The binder covers a largely nonpolar surface on a MOSC domain-containing protein from unclassified Candidatus Eisenbacteria, where strands, loops and a short helix meet the two ends of the chain.

Target sequence: MTPTVVALHLSSASRAPLRRVEQADALLDRGLEGDRHAKPGSRRSVLLMEQEVLGDLGLAAGDVREQVTVRGLDLGALAAGARLRVGGALLEVSEPCAPCARMDELRPGLRAAIAGRRGRFVRVVGAGRIAVGDGLVLQPPG

Starting minibinder, 66 residues with two helices joined by a loop: QRARRRRRGGRRELSRRERERRRRQYLEWFRRQYRALLRALRRGRASERSAEFFRQQFAEMMAQFN

The predicted pose of the binder on its target:
């Protein structure tokens, strides 16, 4: 299975419903255009999440408020500094996403159930367009 | 002189020192990713498909260095 983007979501406001989109422009050192998390210098502006983990937990794409839902890649295998070319964009893994108490608001017990599999934050290190259906490829630094 | 310019001007060539540095940088980066992969496999957070992905990507990258 080739690693693939299966969904994209943007957030306009805290706690507002996410907006599903078919493509998004990744902005260098900010995040996805139109997403409230897109802030200069942020290491947490874009959250990747595995469709397989969501499926295991009975969740749909976007349910844990991720921006990029992927299949066919185990995000837990990526160290900080790992780079992924995704469509026209270059993303760099910054840190694991720790589940927070809001997971339990979504579903009691979810925080514990998703621990260690809550996705990875990335930052945009190369600008470009990401679309549903795009592949993900490891890219060495430089 | 024209031949020298064509070799240098069409595509920037790395010096031997820069090529060696780039190669070391790639190996260090790969070691970090490989250690993360091994940890994920031990914890049940990754599968053999991830190992295949890393091997394929590494082989393609290293082919550039002969």
């Amino acid at each position: 299975m080739t690693p693939t983007v299966v969904a994209l979501h943007l957030s306009s406001a805290s706690r507002a419903p996410l907006r599903r989109v078919e493509q998004a422009d990744a902005l260098l050192d900010r995040g996805l255009e139109g997403d409230r998390h897109a802030k200069p210098g942020s290491r947490r502006s874009v959250l990747l999440m595995e469709q397989e983990v969501l499926g295991d937990l009975g969740l749909a794409a976007g349910d844990v408020r991720e921006q990029v839902t992927v299949r066919g890649l185990d995000l837990g295998a990526l160290a900080a500094g790992a780079r992924l070319r995704v469509g026209g964009a270059l993303l760099e893994v910054s840190e694991p996403c720790a589940p927070c108490a809001r997971m339990d608001e979504l579903r009691p017990g979810l925080r514990a159930a998703i621990a260690g599999r809550r996705g990875r934050f990335v930052r945009v290190v190369g600008a470009g367009r990401i679309a549903v259906g795009d592949g993900l490829v490891l890219q060495p630094p430089g | 002189q024209r031949a020298r310019r064509r070799r240098r001007g069409g595509r920037r060539e790395l010096s031997r020192r820069e090529r060696e540095r780039r190669r070391r940088q790639y190996l260090e980066w790969f070691r970090r990713q490989y250690r993360a992969l091994l940890r994920a496999l031990r914890r049940g957070r990754a599968s053999e498909r991830s190992a295949e992905f890393f091997r394929q990507q590494f082989a393609e990258m290293m082919a550039q260095f002969n």

All structures are computed, and each effect comes from a model's assessment of the interface, not from measurement. Substitutions are in the binder, and the contact partners named belong to the target. Each step modifies the best design so far and is compared with it.

Binder Phe53, in helix 2, rests against target Pro3, Leu73, Val137 and Leu138. Is F53W expected to increase affinity for the target?

Result: Yes, an increase is expected, and F53W is carried forward. Trp53 keeps only Pro3 and Leu73, while binder Phe58 now reaches Leu138. The larger ring may shift how helix 2 sits.

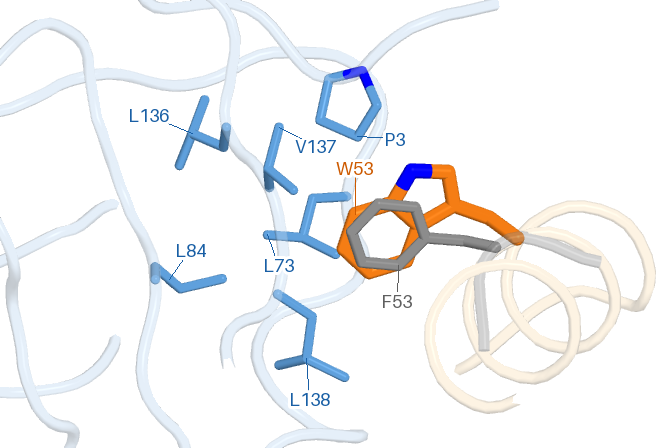
F53W near target Pro3, Leu73 and Leu138, with the old side chain gray, the new one orange and target residues blue. Dashes in these pictures mark polar contacts in a single prediction; some don't hold up in repeat predictions, and the text doesn't count them.

Gln33, in helix 1, hydrogen-bonds to the Ala79 backbone, Trp53 touches Pro3 and Leu73, and Met61 lies along Leu138, Gln139 and Pro140. What happens to predicted affinity with Q33W+W53F+M61I?

Result: It falls sharply. The variant cannot be placed reliably on the target, so the cause is unclear, although tryptophan may be unable to supply Gln33's bond.

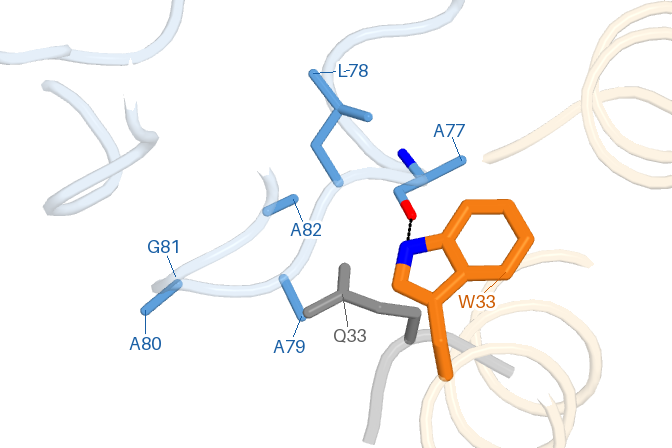
Q33W near target Ala79 and Ala82.

Ser50, early in helix 2, hydrogen-bonds to Asp74. Is S50A predicted to improve on the best design so far?

Result: No, it is a large setback, with no dependable pose. Alanine lacks serine's hydroxyl, which suggests that the bond to Asp74 anchors the binder.

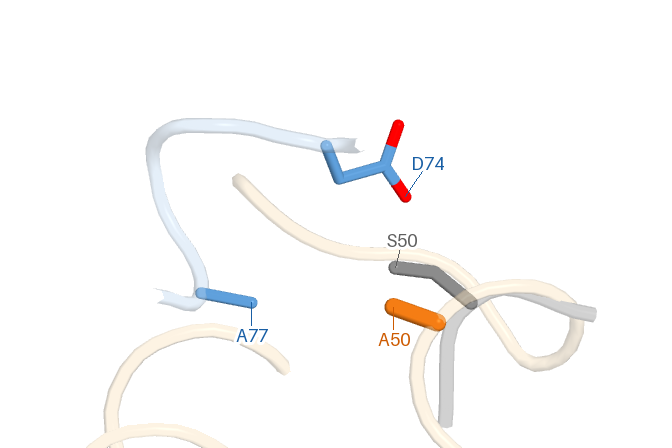
S50A beside target Asp74 and Ala77.

Gln33 and Gln57 bond to the backbones of Ala79 and Leu138, respectively, while Arg49 grazes Met1. Is Q33K+R49L+Q57L expected to increase affinity?

Result: No; a large decrease is expected, and the binding geometry is uncertain. Losing both amides is a plausible cause, but no single substitution can be blamed.

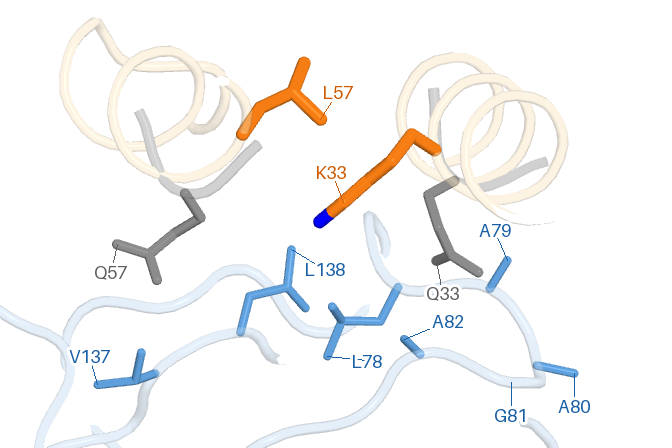
Q33K+Q57L near target Ala79 and Leu138, with the variant laid onto the earlier pose.

Trp29, in helix 1, bonds to the Gly81 backbone and covers Leu138, Pro140 and Pro141. Leu37 skims Ala77, and Trp53 meets Pro3 and Leu73. How does predicted affinity respond to W29Y+L37A+W53F?

Result: It drops steeply, leaving no trustworthy contacts to inspect. Undoing the earlier gain at position 53 may contribute.

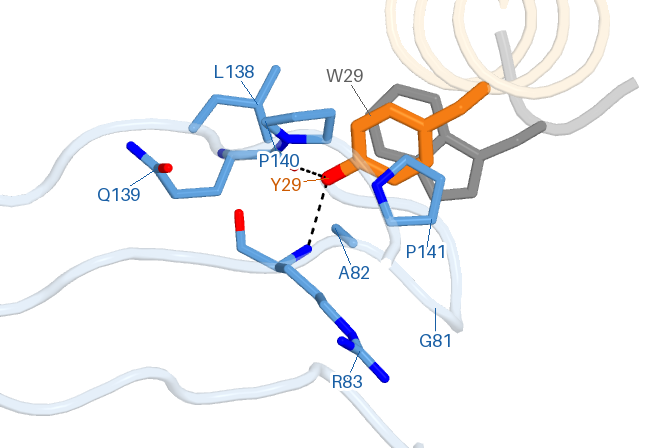
W29Y near target Gly81, Leu138 and Pro140.

Arg32 brushes Ala79 and Ala80, Ala36 sits against Ala79, and Phe54 contacts Leu78 and Leu138. Is R32L+A36K+F54R a predicted improvement?

Result: No, it is far worse, and no clear pose emerges. Long, charged side chains at 36 and 54 probably suit this nonpolar patch poorly.

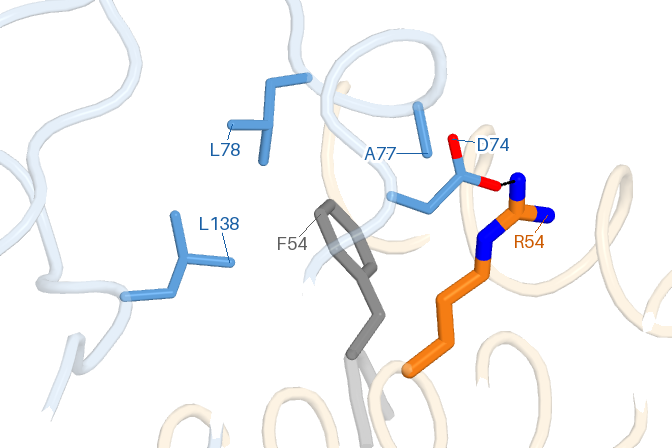
F54R near target Asp74, Leu78 and Leu138.

Leu37 lies just within reach of Ala77, Ser50 bonds to Asp74, and Trp53 leans on Pro3 and Leu73. Is L37A+S50T+W53F expected to strengthen binding?

Result: No; weaker binding is expected. Without a reliable pose, contacts cannot explain the loss.

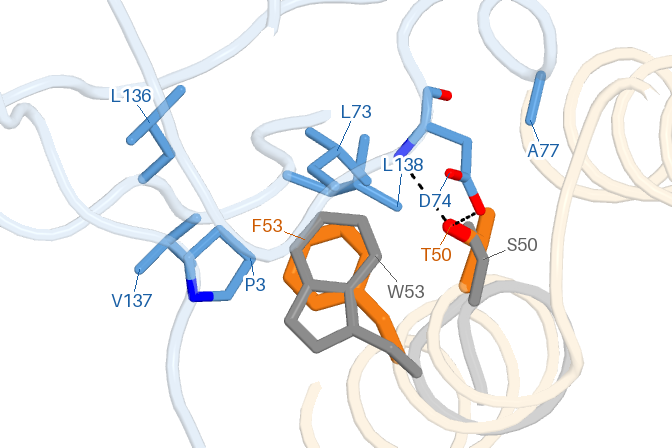
S50T+W53F near target Pro3, Leu73 and Asp74.

Tyr34, in helix 1, has no steady target contact, whereas Ser50 holds Asp74 and Trp53 touches Pro3 and Leu73. What happens to predicted affinity with Y34F+S50T+W53F?

Result: It rises greatly, and all three substitutions are carried forward. Thr50 bonds to both the side chain and backbone of Asp74, and Phe53 regains Val137 and Leu138. Binder Phe30 picks up Pro140, although Trp29 and Gln33 lose their bonds to the target backbone.

The fuller grip on Asp74 may help, yet the previous step also contains S50T+W53F and loses. The difference lies in keeping Leu37, adding Phe34, or both. Phe34 makes no steady target contact either, so the effect may run through the binder's own fold.

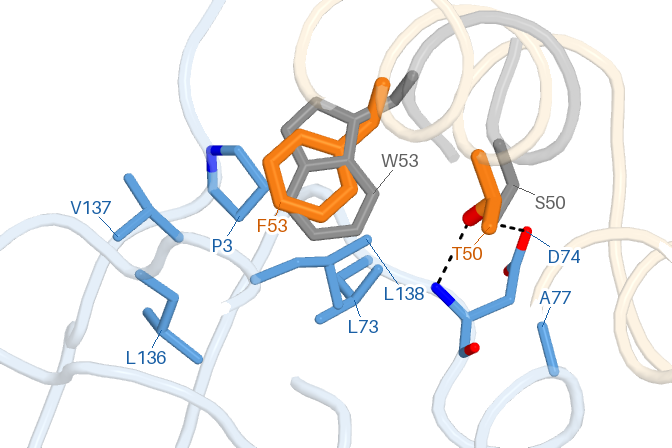
S50T+W53F near target Asp74, Val137 and Leu138.

Phe30 touches Pro140, Phe53 nestles among Pro3, Leu73, Val137 and Leu138, and Phe54 meets Ala77 and Leu138. Is F30L+F53H+F54S predicted to beat the best design so far?

Result: No, it falls far behind and cannot be positioned with confidence. Trading three phenyl rings for smaller or more polar groups likely weakens the hydrophobic center of the interface.

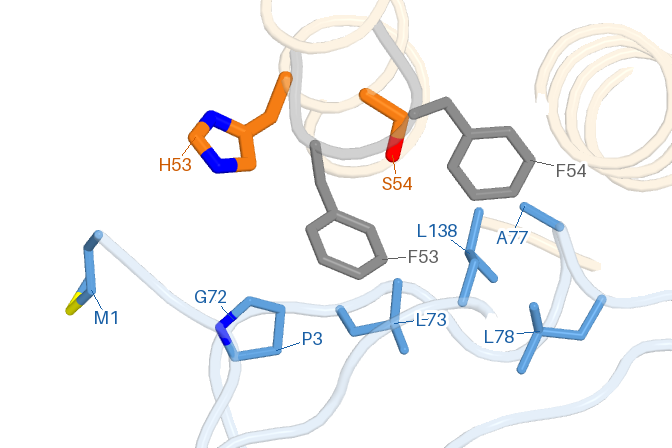
F53H+F54S near target Pro3, Leu73 and Leu138, with the variant laid onto the earlier pose.

Leu37, in helix 1, makes only glancing contact with Ala77. Is L37F expected to increase affinity?

Result: No; a large decrease is expected. Phe37 does press against Ala77, but Phe54 loses that contact and Phe30 loses Pro140. The bulkier ring may disturb how the helices sit together, so one closer contact need not make a better interface.

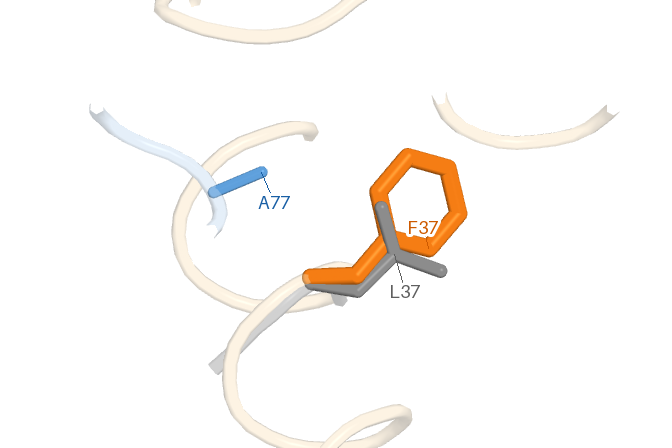
L37F beside target Ala77.

Ala36 and Leu37 lightly touch Ala77. Arg45, in the binder's loop, bonds to the Gly116 backbone but sits near the like charge of Arg117. What does A36G+L37A+R45N do to predicted affinity?

Result: It falls sharply, and the pose is unresolved. Any relief of repulsion may be outweighed by helix-loosening glycine or the loss of Leu37 or Arg45.

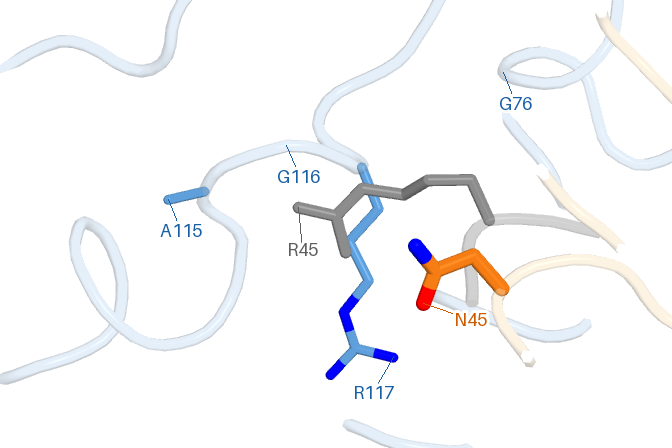
R45N near target Gly116 and Arg117.

Phe30 rests on Pro140, Gln33 grazes Ala82, and Phe53 contacts Pro3, Leu73, Val137 and Leu138. Is F30V+Q33F+F53Y predicted to be an improvement?

Result: No, it is much worse, with no credible pose. Burying a tyrosine hydroxyl among nonpolar groups could be costly, though the other substitutions may matter as much.

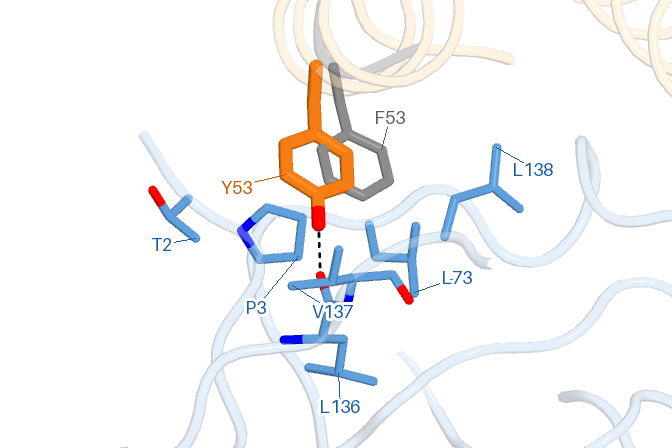
F53Y near target Pro3, Leu73 and Val137.

Tyr26 touches Pro140, Ala46 touches Asp74, and Arg49 forms a salt bridge with target Glu52. Is Y26F+A46S+R49D expected to raise affinity?

Result: No; a large drop is expected. Phe26 keeps Pro140, but Ser46 has no steady partner, Asp49 only brushes Met1 and Gly72, and the backbone of binder Ser47 loses its bond to Asp74. A negative charge probably fits badly near target Glu52 and Asp74.

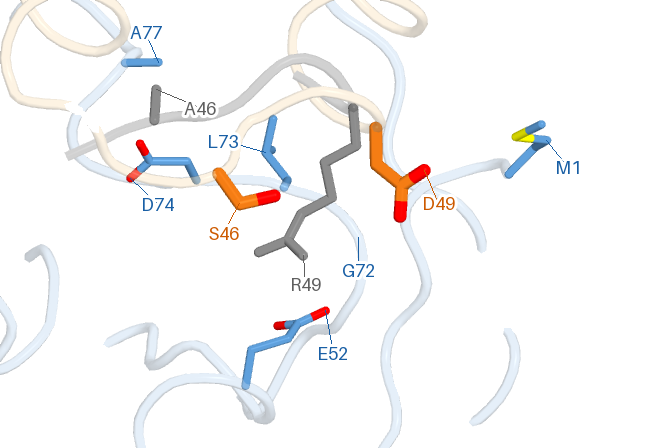
A46S+R49D near target Met1, Glu52 and Asp74.

Gln25 has no lasting target contact, Trp29 spans Leu138 through Pro141, and Leu37 skims Ala77. What happens to predicted affinity with Q25E+W29Y+L37A?

Result: It falls greatly, even though Tyr29 keeps those partners and adds bonds to the Arg83 and Gln139 backbones. Glu25 still lacks a partner, Ala37 still skims Ala77, and Phe30 moves from Pro140 to Leu138. These contacts do not explain the loss; shortening Leu37 may weaken the binder's internal packing.

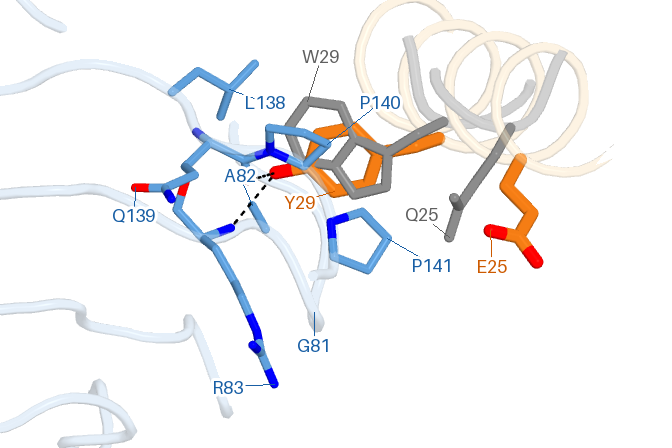
Q25E+W29Y with target Arg83, Gln139 and Pro140.

Gln57, in helix 2, lies against Val137 and Leu138 and bonds to the latter's backbone. Is Q57L predicted to improve the design?

Result: No, it is a large setback. Leu57 touches Pro140 instead, and contacts along helix 1 rearrange. Leucine's side chain cannot hydrogen-bond, so the amide probably holds helix 2 in register with the target strand.

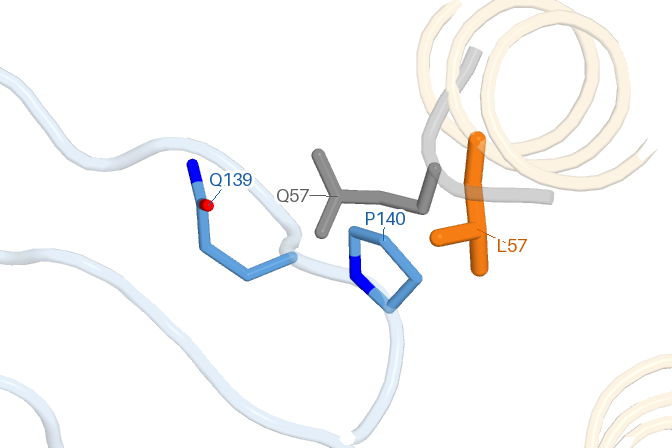
Q57L near target Gln139 and Pro140, with the old binder laid onto the new pose.

Trp29 covers Leu138 through Pro141, Arg49 pairs with Glu52 and touches Gly72, and Met61 meets Pro140. Is W29Y+R49N+M61F expected to increase affinity?

Result: Yes, an increase is expected, and all three are kept. Tyr29 bonds to the Arg83 and Gln139 backbones, Asn49 trades the salt bridge for bonds to the Met1 and Gly72 backbones, and Phe61 spreads over Val137, Gln139 and Pro140. Gln33 also regains its bond to Ala79. The added bonds and packing plausibly help, but none is isolated, and W29Y also appears in two losing variants, both carrying L37A.

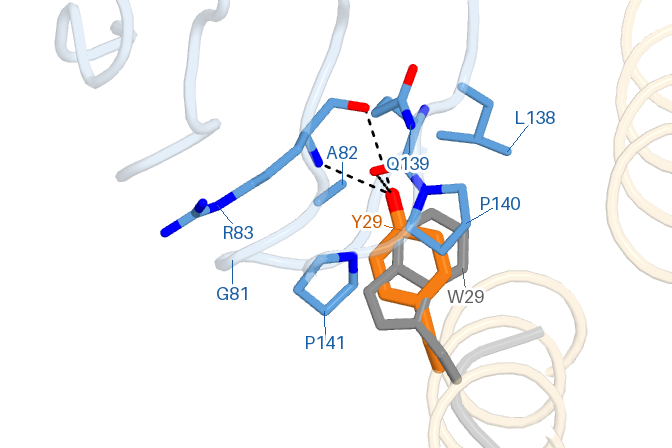
W29Y near target Arg83, Gln139 and Pro141.

This design is the best overall, with predicted binding far better than at the start. Its net change is W29Y+Y34F+R49N+S50T+M61F.

Final sequence: QRARRRRRGGRRELSRRERERRRRQYLEYFRRQFRALLRALRRGRASENTAEFFRQQFAEFMAQFN

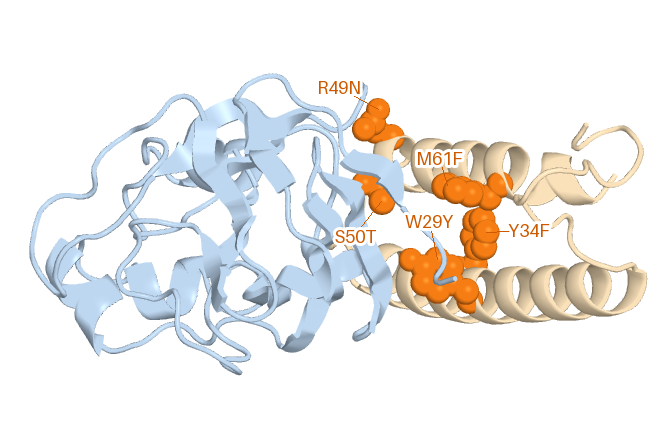
The final complex, with the target pale blue, the binder pale orange and side chains that differ from the start as orange spheres.

For this target, the predictions favor aromatic packing bordered by neutral hydrogen-bonding groups. Binder Phe53 and Phe54 cover the patch around target Pro3, Leu73 and Leu138, while rings at binder positions 26, 29, 30 and 61 gather around target Pro140. Single substitutions support a hydroxyl at binder position 50 for target Asp74 and glutamine at 57 for the target Leu138 backbone. Tyr29, Gln33 and Asn49 also bond to the target backbone, though their support comes only from combined changes.

The predictions also favor keeping binder Leu37, since every variant that replaces it loses. They disfavor nonpolar replacements at 50 and 57 and, less certainly, an acid at 49 or polar and charged groups at 53 and 54.